# Side chains at the interface of a minibinder and an ASCH domain

A tryptophan sits in a loop of the target, an ASCH domain-containing protein from Myxococcaceae, followed by a phenylalanine, two glycines and a proline. This loop, with nearby helix and strand residues, formed the site for a 63-residue minibinder. All structures and outcomes described here were computed, and none was measured in an experiment.

Target sequence: MSTERIRGLTLIRPWAWAIACAGKDVENRTWEPPRAMVGGWLAIHAGKKWDQDAADSIADTFGVQVPGESEQPSGVIIAVARLAGVVRDSESPWFGGPVGWTLDQVVQLPTPVACRGAQGLWTLPEPILERVHAGWAAARGARP

Starting binder: MLFFIKRGDRRYVIARFEENGIAYIFVRLGGRLVEKVSIPVEDLDDDIHDRIVDAVERRAAAQ

In silico complex, binder last:
Amino acid sequence: MSTERIRGLTLIRPWAWAIACAGKDVENRTWEPPRAMVGGWLAIHAGKKWDQDAADSIADTFGVQVPGESEQPSGVIIAVARLAGVVRDSESPWFGGPVGWTLDQVVQLPTPVACRGAQGLWTLPEPILERVHAGWAAARGARP
Amino acid sequence: MLFFIKRGDRRYVIARFEENGIAYIFVRLGGRLVEKVSIPVEDLDDDIHDRIVDAVERRAAAQ
Repeated sequence: MSTERIRGLTLIRPWAWAIACAGKDVENRTWEPPRAMVGGWLAIHAGKKWDQDAADSIADTFGVQVPGESEQPSGVIIAVARLAGVVRDSESPWFGGPVGWTLDQVVQLPTPVACRGAQGLWTLPEPILERVHAGWAAARGARP
Repeated sequence: MLFFIKRGDRRYVIARFEENGIAYIFVRLGGRLVEKVSIPVEDLDDDIHDRIVDAVERRAAAQ
């Protein structure tokens, strides 16, 4: 994971959880990411807002148990994912468009990293970046 | 925001975005865009997505 090509992306809960834990492999946006970010990394930040309808819909559609609002921390980075590409058509059940940011190489952080989010793609403060990189490395190193 | 709506064995995926007081709603079936709606955010209600999908279903049945 290159720390020079990592940006934060803030999502309403439980959508951050869906990327980190439920196999959500497409993020839907109305705009394309900067070209330089393709092949780079997203720090998946769980924002303060909670969408109960989303939680219910994910559980029903995918047959999975979605942790409730009290079980999902807010104001934290919970995972890192590679921004693998950009599509305008996809067979992913997570794709709604009009622009799909395809995600792979998802790594859940062992300990969520507390920080404030922002709109769009935002720059991680250096101390936060160091903690995210350490968490990513620890999670990768723990794999067989 | 994503929403999922079923009609029989069809599953619609709805992406909704809100900007400057306008909601932009994209409806896909099997990955294909089948409807696109813009509506003032103050006109949103709990049934808007169902109404849009029902209109899509009626249009498809008439063809």

The binder faced the site with three strands, carrying L2 and F4 on the first, R11, A15 and F17 on the second, and F26 and R28 on the third. Each mutant was made from, and compared with, the best design up to that point, called the working design.

## 1. F26V

F26V put a small, branched side chain on the binder's third strand, where phenylalanine had rested against target P98. With it introduced, predicted affinity fell, and F26 was kept. The mutant could not be placed reliably on the target. Aromatic rings stack well on proline, and valine was probably too short to substitute.

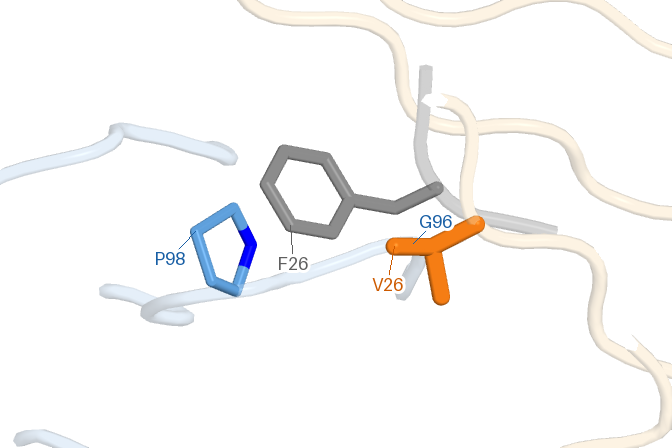
F26V is shown with the old side chain in gray, the new one in orange, and target G96 and P98 in blue. These views use one predicted model apiece and draw its polar contacts as dashes; some don't hold up in repeat predictions, and the text doesn't count them.

## 2. F4L

On the first strand, F4L replaced a ring that lay against S57, T61 and F62 of a target helix. Modelled engagement of the target waned, so the edit was dropped. No dependable bound structure emerged. Since leucine is also hydrophobic, the result suggested a need for the ring's size or flat face.

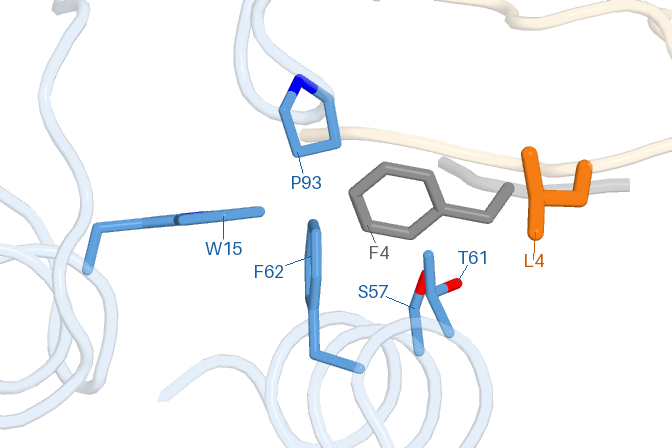
F4L is shown with target W15, S57, T61, F62 and P93.

## 3. F17Y

F17Y added a hydroxyl to a second-strand ring that touched target N28, R29, T30, G97 and P98. Predicted binding improved, and this mutant became the working design.

Binder Y17 kept that packing, except with N28, and formed a hydrogen bond to the backbone of target G97. Glycine leaves its backbone unusually accessible, and the gain plausibly came from reaching it without giving up the ring.

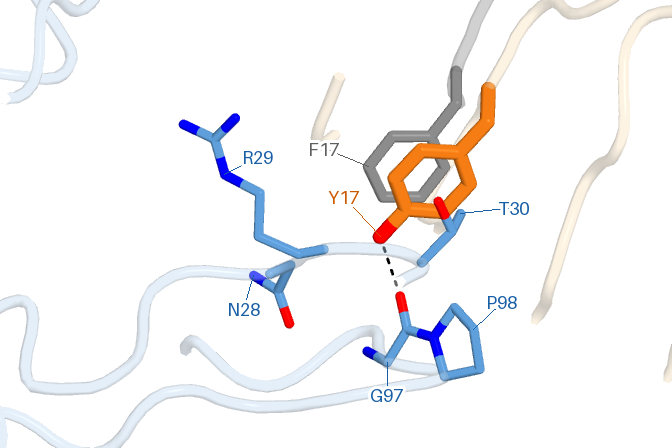
F17Y is shown with target N28, R29, T30, G97 and P98.

## 4. R11M+F26Y

R11M+F26Y changed a second-strand arginine lying against target T61 and the third-strand ring on target P98. The pair reinforced the computed interaction, and both edits were carried forward.

Binder M11 settled against target P93, Y26 stayed on target P98, and binder L2 regained a contact with target W94 seen in the starting design. A flexible, nonpolar methionine may suit the proline surface, but neither edit was tried alone, so neither could take the credit.

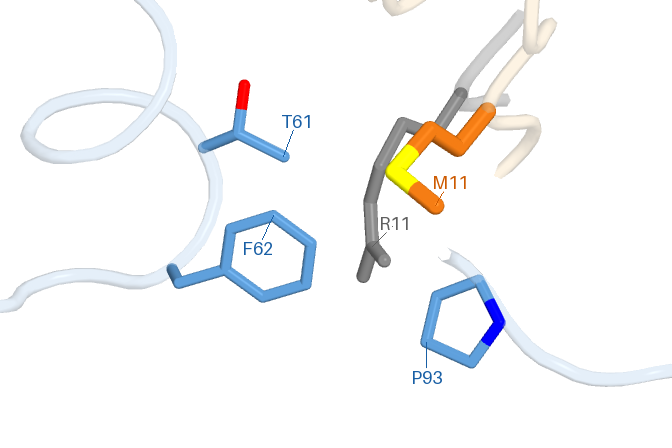
R11M is shown with target T61, F62 and P93.

## 5. M11W

M11W put the largest side chain in place of the methionine beside target P93. What followed was much looser predicted binding, and M11 stayed.

The tryptophan touched target T61 and P93, and binder F4 gained a backbone hydrogen bond with target S57. These contacts did not explain the loss, although a rigid indole may have been awkward to accommodate.

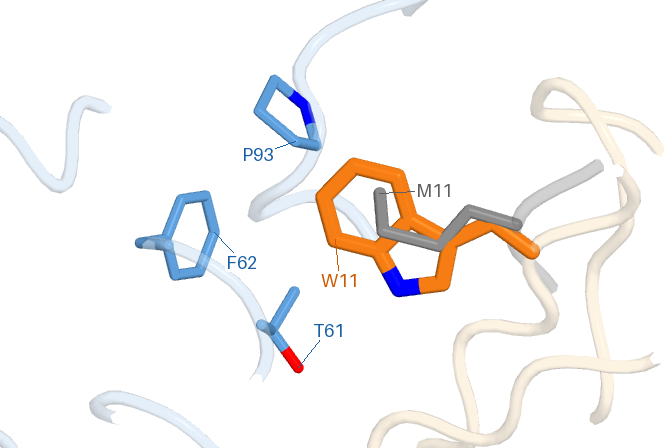
M11W is shown with target T61, F62 and P93.

## 6. L2Y

L2Y replaced the first-strand leucine that nestled against target W15 and W94. Binding after this edit was predicted to be greatly reduced, and the leucine was retained. With no trustworthy complex to inspect, one could only infer that a longer ring with a polar tip fitted poorly against the tryptophans.

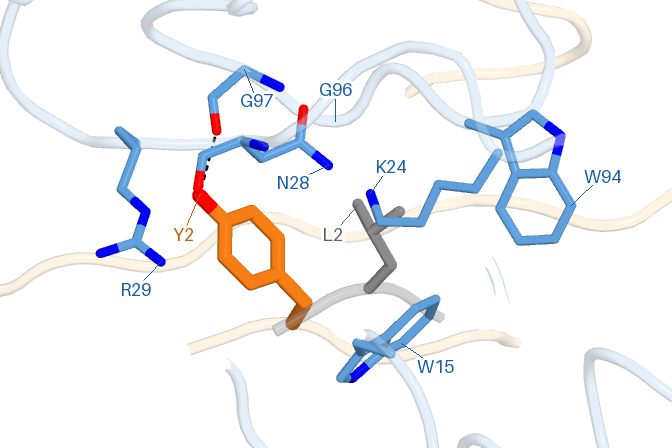
L2Y is shown with target residues including W15, K24, N28 and W94.

## 7. F4R

F4R introduced a positive charge where the binder's ring now touched target T61, F62 and W94. Predicted affinity fell steeply, and the edit was discarded. The binder's placement was uncertain. As with leucine, losing the aromatic face probably mattered, and burying a charge in this largely nonpolar patch may have added to the cost.

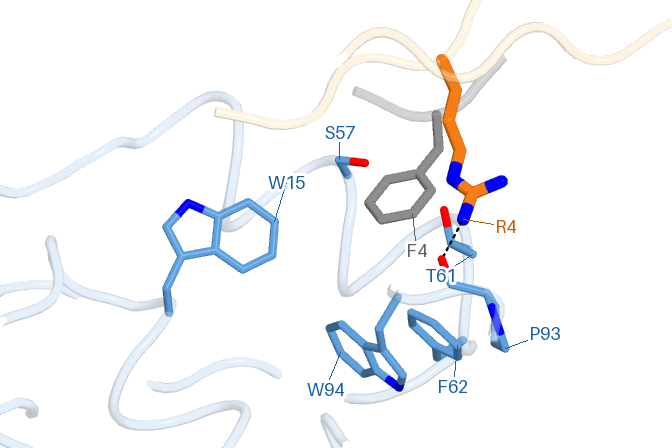
F4R is shown with target residues including T61, F62 and W94.

## 8. Y24T

Y24T changed a third-strand tyrosine that had no lasting contact with the target. Modelled engagement intensified, and T24 joined the working design.

The threonine made no lasting contact either, so the contacts offered no explanation. Threonine favors β-strands and might have steadied the sheet that presents the binding residues.

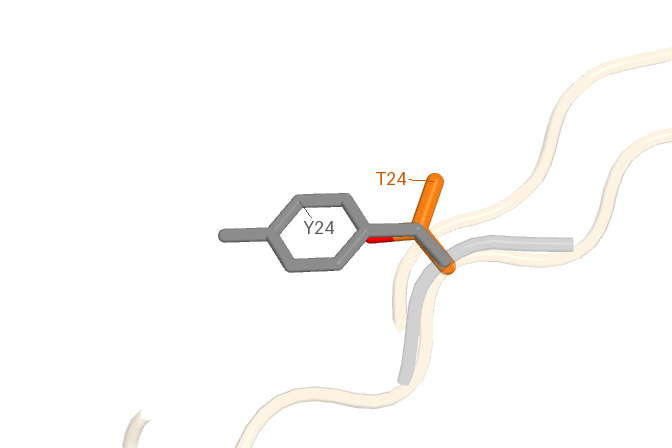
Y24T is shown with no target residue close enough to be drawn.

## 9. V13F+A15T

V13F+A15T enlarged two second-strand residues: the valine had only grazed target P93, F95 and G96, while the alanine sat against G96. Predicted binding deteriorated sharply, and neither edit was kept.

Binder F13 reached target W15, W94, F95 and G96, and T15 touched G96 and hydrogen-bonded to its backbone. Binder F4 gained contacts with target W15 and S57, but L2 lost target W94 and Y17 lost target R29. The added bulk may have shifted the sheet off its existing contacts, though either edit could have been responsible.

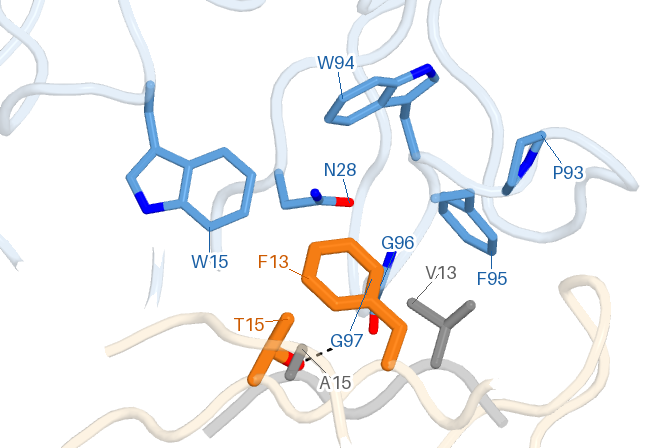
V13F+A15T is shown with target residues including W15, W94, F95 and G96.

## 10. L2M

L2M exchanged the branched leucine against target W15 and W94 for an unbranched chain of similar size. This severely undermined the computed interaction, and the working design stood.

Methionine touched the same tryptophans, and binder F4 picked up target W15 and S57, so lost contacts were not the explanation. Leucine's particular shape and lower flexibility may have mattered.

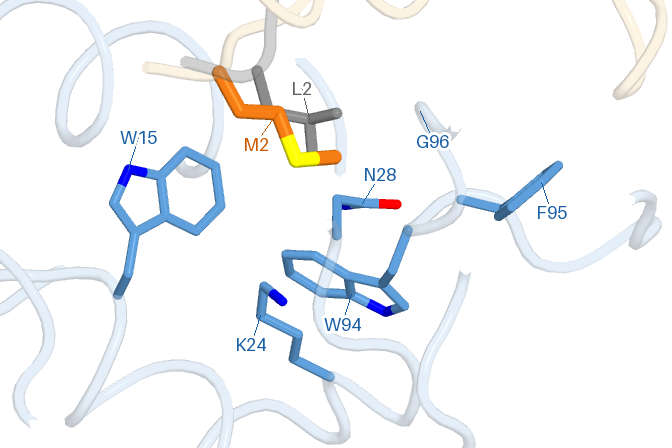
L2M is shown with target residues including W15, W94 and F95.

## 11. L2W

L2W offered target W15 and W94 another tryptophan in place of the leucine they had touched. The prediction was for far looser binding, and the edit was set aside. No reliable bound arrangement was found. Together with tyrosine and methionine, this pointed to a spot that selected for shape beyond hydrophobicity alone.

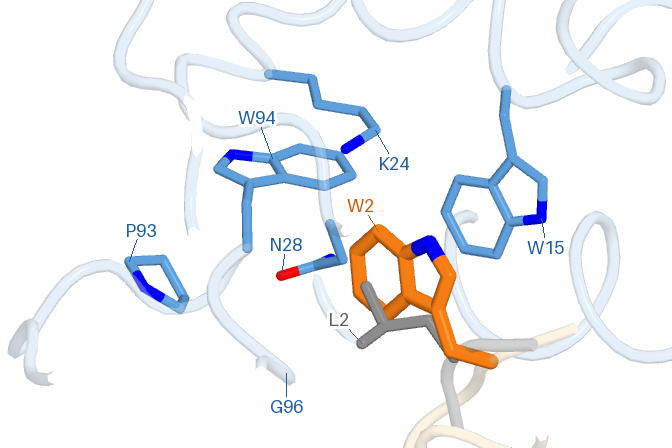
L2W is shown with target residues including W15, P93 and W94.

## 12. V27A+R28K

V27A+R28K altered neighbors on the third strand. The valine had no persistent target contact, whereas the arginine lay along target F95 and G96 and hydrogen-bonded to the G96 backbone. Expected binding afterward was greatly reduced, and both edits were dropped.

Binder K28 kept the packing but lost the hydrogen bond, and A27 remained out of steady contact. Lysine preserves the charge without arginine's broad, flat array of hydrogen-bond donors. That was a plausible cause, although V27A might also have weakened the binder's fold.

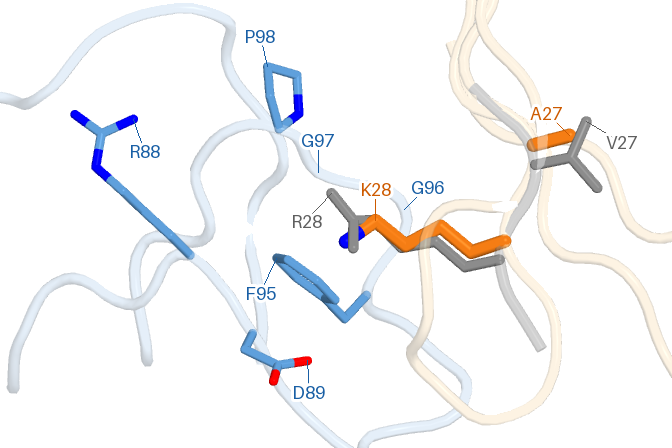
V27A+R28K is shown with target residues including R88, D89, F95 and G96.

## 13. Y17S

Y17S kept a hydroxyl but removed the ring from a residue that covered target R29, T30, G97 and P98 and hydrogen-bonded to the G97 backbone. Predicted affinity plunged, so Y17 remained.

Serine merely brushed target T30. The ring apparently both supplied the packing surface and held the hydroxyl far enough out to reach the loop.

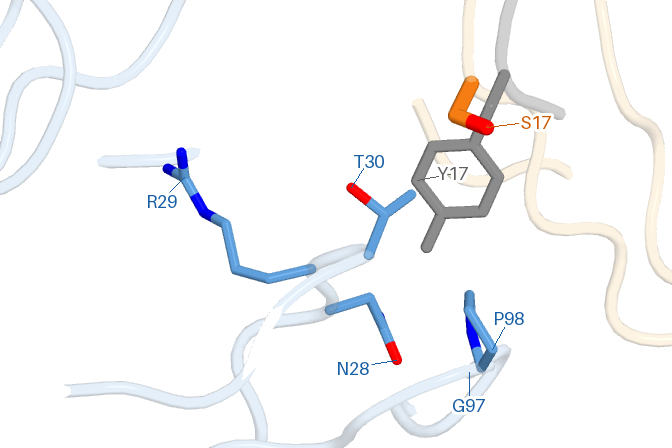
Y17S is shown with target N28, R29, T30, G97 and P98.

## 14. M11S+R28K

M11S+R28K shortened the methionine, now touching target T61 and P93, and replaced the arginine on target F95 and G96. Modelled engagement waned dramatically, and neither edit went forward.

Binder S11 made no stable target contact, and K28 again packed without the hydrogen bond. Elsewhere, binder L2 lost target W94 while F4 gained target W15. Each edit removed an interaction, so both may have contributed.

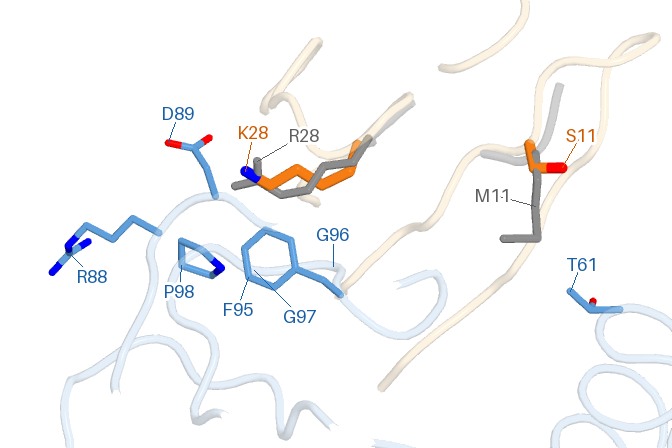
M11S+R28K is shown with target residues including T61, F95 and G96.

## 15. L2Y

L2Y again replaced the leucine against target W15 and W94, this time in a binder carrying T24. Predicted binding deteriorated greatly relative to the working design, which kept L2. Once more the complex could not be modelled with confidence, suggesting that Y24T had done nothing to make room for the ring.

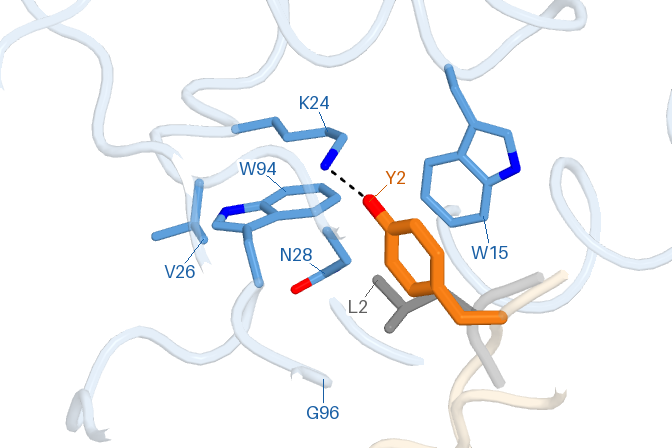
L2Y is shown with target residues including W15, V26 and W94.

## 16. M11V+Y17Q

M11V+Y17Q changed the methionine against target T61 and P93 and the tyrosine spanning target R29, T30, G97 and P98. The pair badly undermined the computed interaction and was not retained.

Binder V11 scarcely reached target T61, while Q17 touched only target T30 and lacked the backbone hydrogen bond. Lost packing at both ends of the second strand was the likely cause, in unknown proportions.

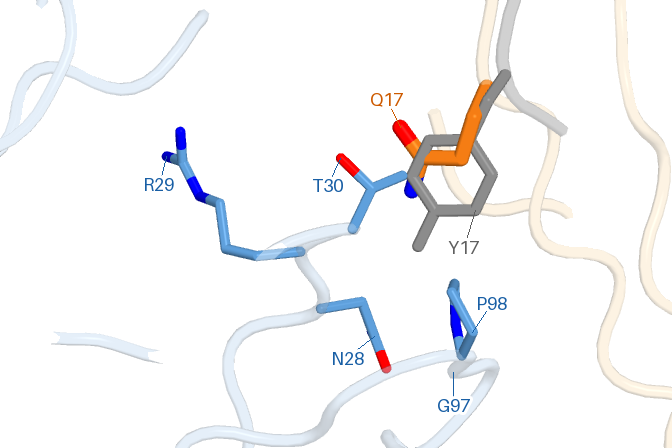
Y17Q is shown with target N28, R29, T30, G97 and P98.

## 17. L2S+R28V

L2S+R28V shrank both the leucine against target W15 and W94 and the arginine that engaged target F95 and G96. Much looser binding was predicted, and the working design was unchanged.

No credible placement was obtained. Serine offers little nonpolar surface and valine's side chain cannot donate a hydrogen bond, so either edit could have been costly.

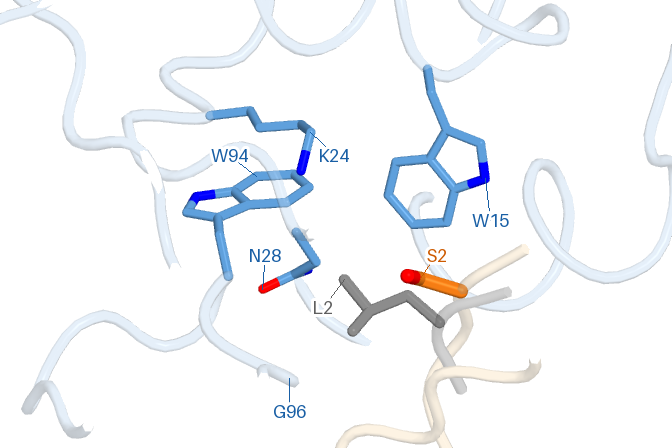
L2S is shown with target W15, K24, N28, W94 and G96.

## 18. G30H

G30H added a side chain to a binder loop where glycine had lightly touched target E91. Predicted binding after the edit was about the same, and G30 was kept. Histidine found no steady partner on the target, consistent with a position at the margin of the interface.

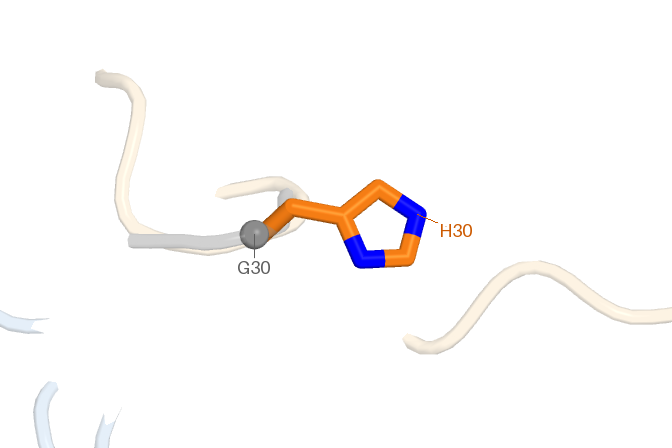
G30H is shown with no target residue close enough to be drawn.

## What this target wants from a binder

The best design overall was mutant 8, carrying R11M+F17Y+Y24T+F26Y. Its interface was modelled with confidence, and its predicted binding was far better than that of the starting binder.

Final binder: MLFFIKRGDRMYVIARYEENGIATIYVRLGGRLVEKVSIPVEDLDDDIHDRIVDAVERRAAAQ

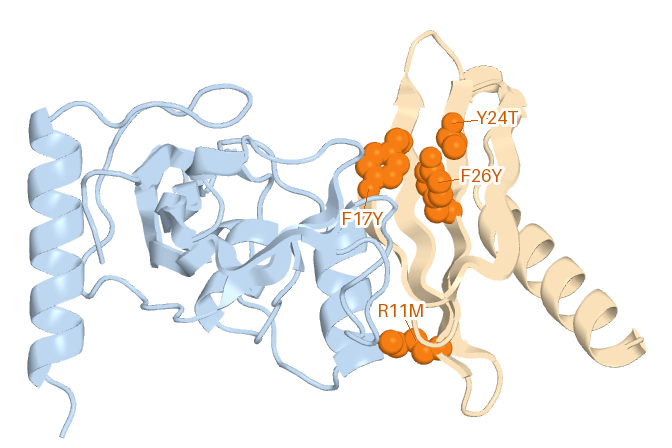
The whole final complex is shown with the target in pale blue, the binder in pale orange, and side chains that differ from the start as orange spheres.

The predictions favored a sheet that combined closely fitted nonpolar side chains with hydrogen bonds to the backbone of the target's glycines. On the binder's first strand, that meant leucine at position 2 against target W15 and W94, and phenylalanine at 4 against target T61, F62 and W94. On the second, it meant tyrosine at 17, packing across target R29, T30 and P98 while bonding to G97. On the third, it meant an aromatic ring at 26 over target P98 and, away from direct contact, threonine in preference to tyrosine at 24.

Evidence drawn mostly from paired edits also favored methionine at binder position 11 against target T61 and P93, the small valine and alanine at 13 and 15, and arginine at 28 bonding to the target G96 backbone.

The predictions argued against replacing binder L2, even with methionine, removing the rings at 4, 17 or 26, or adding bulk at 11 or at 13 and 15 together. Several mutants gained contacts yet fared far worse, so extra contact alone was a poor guide to predicted binding.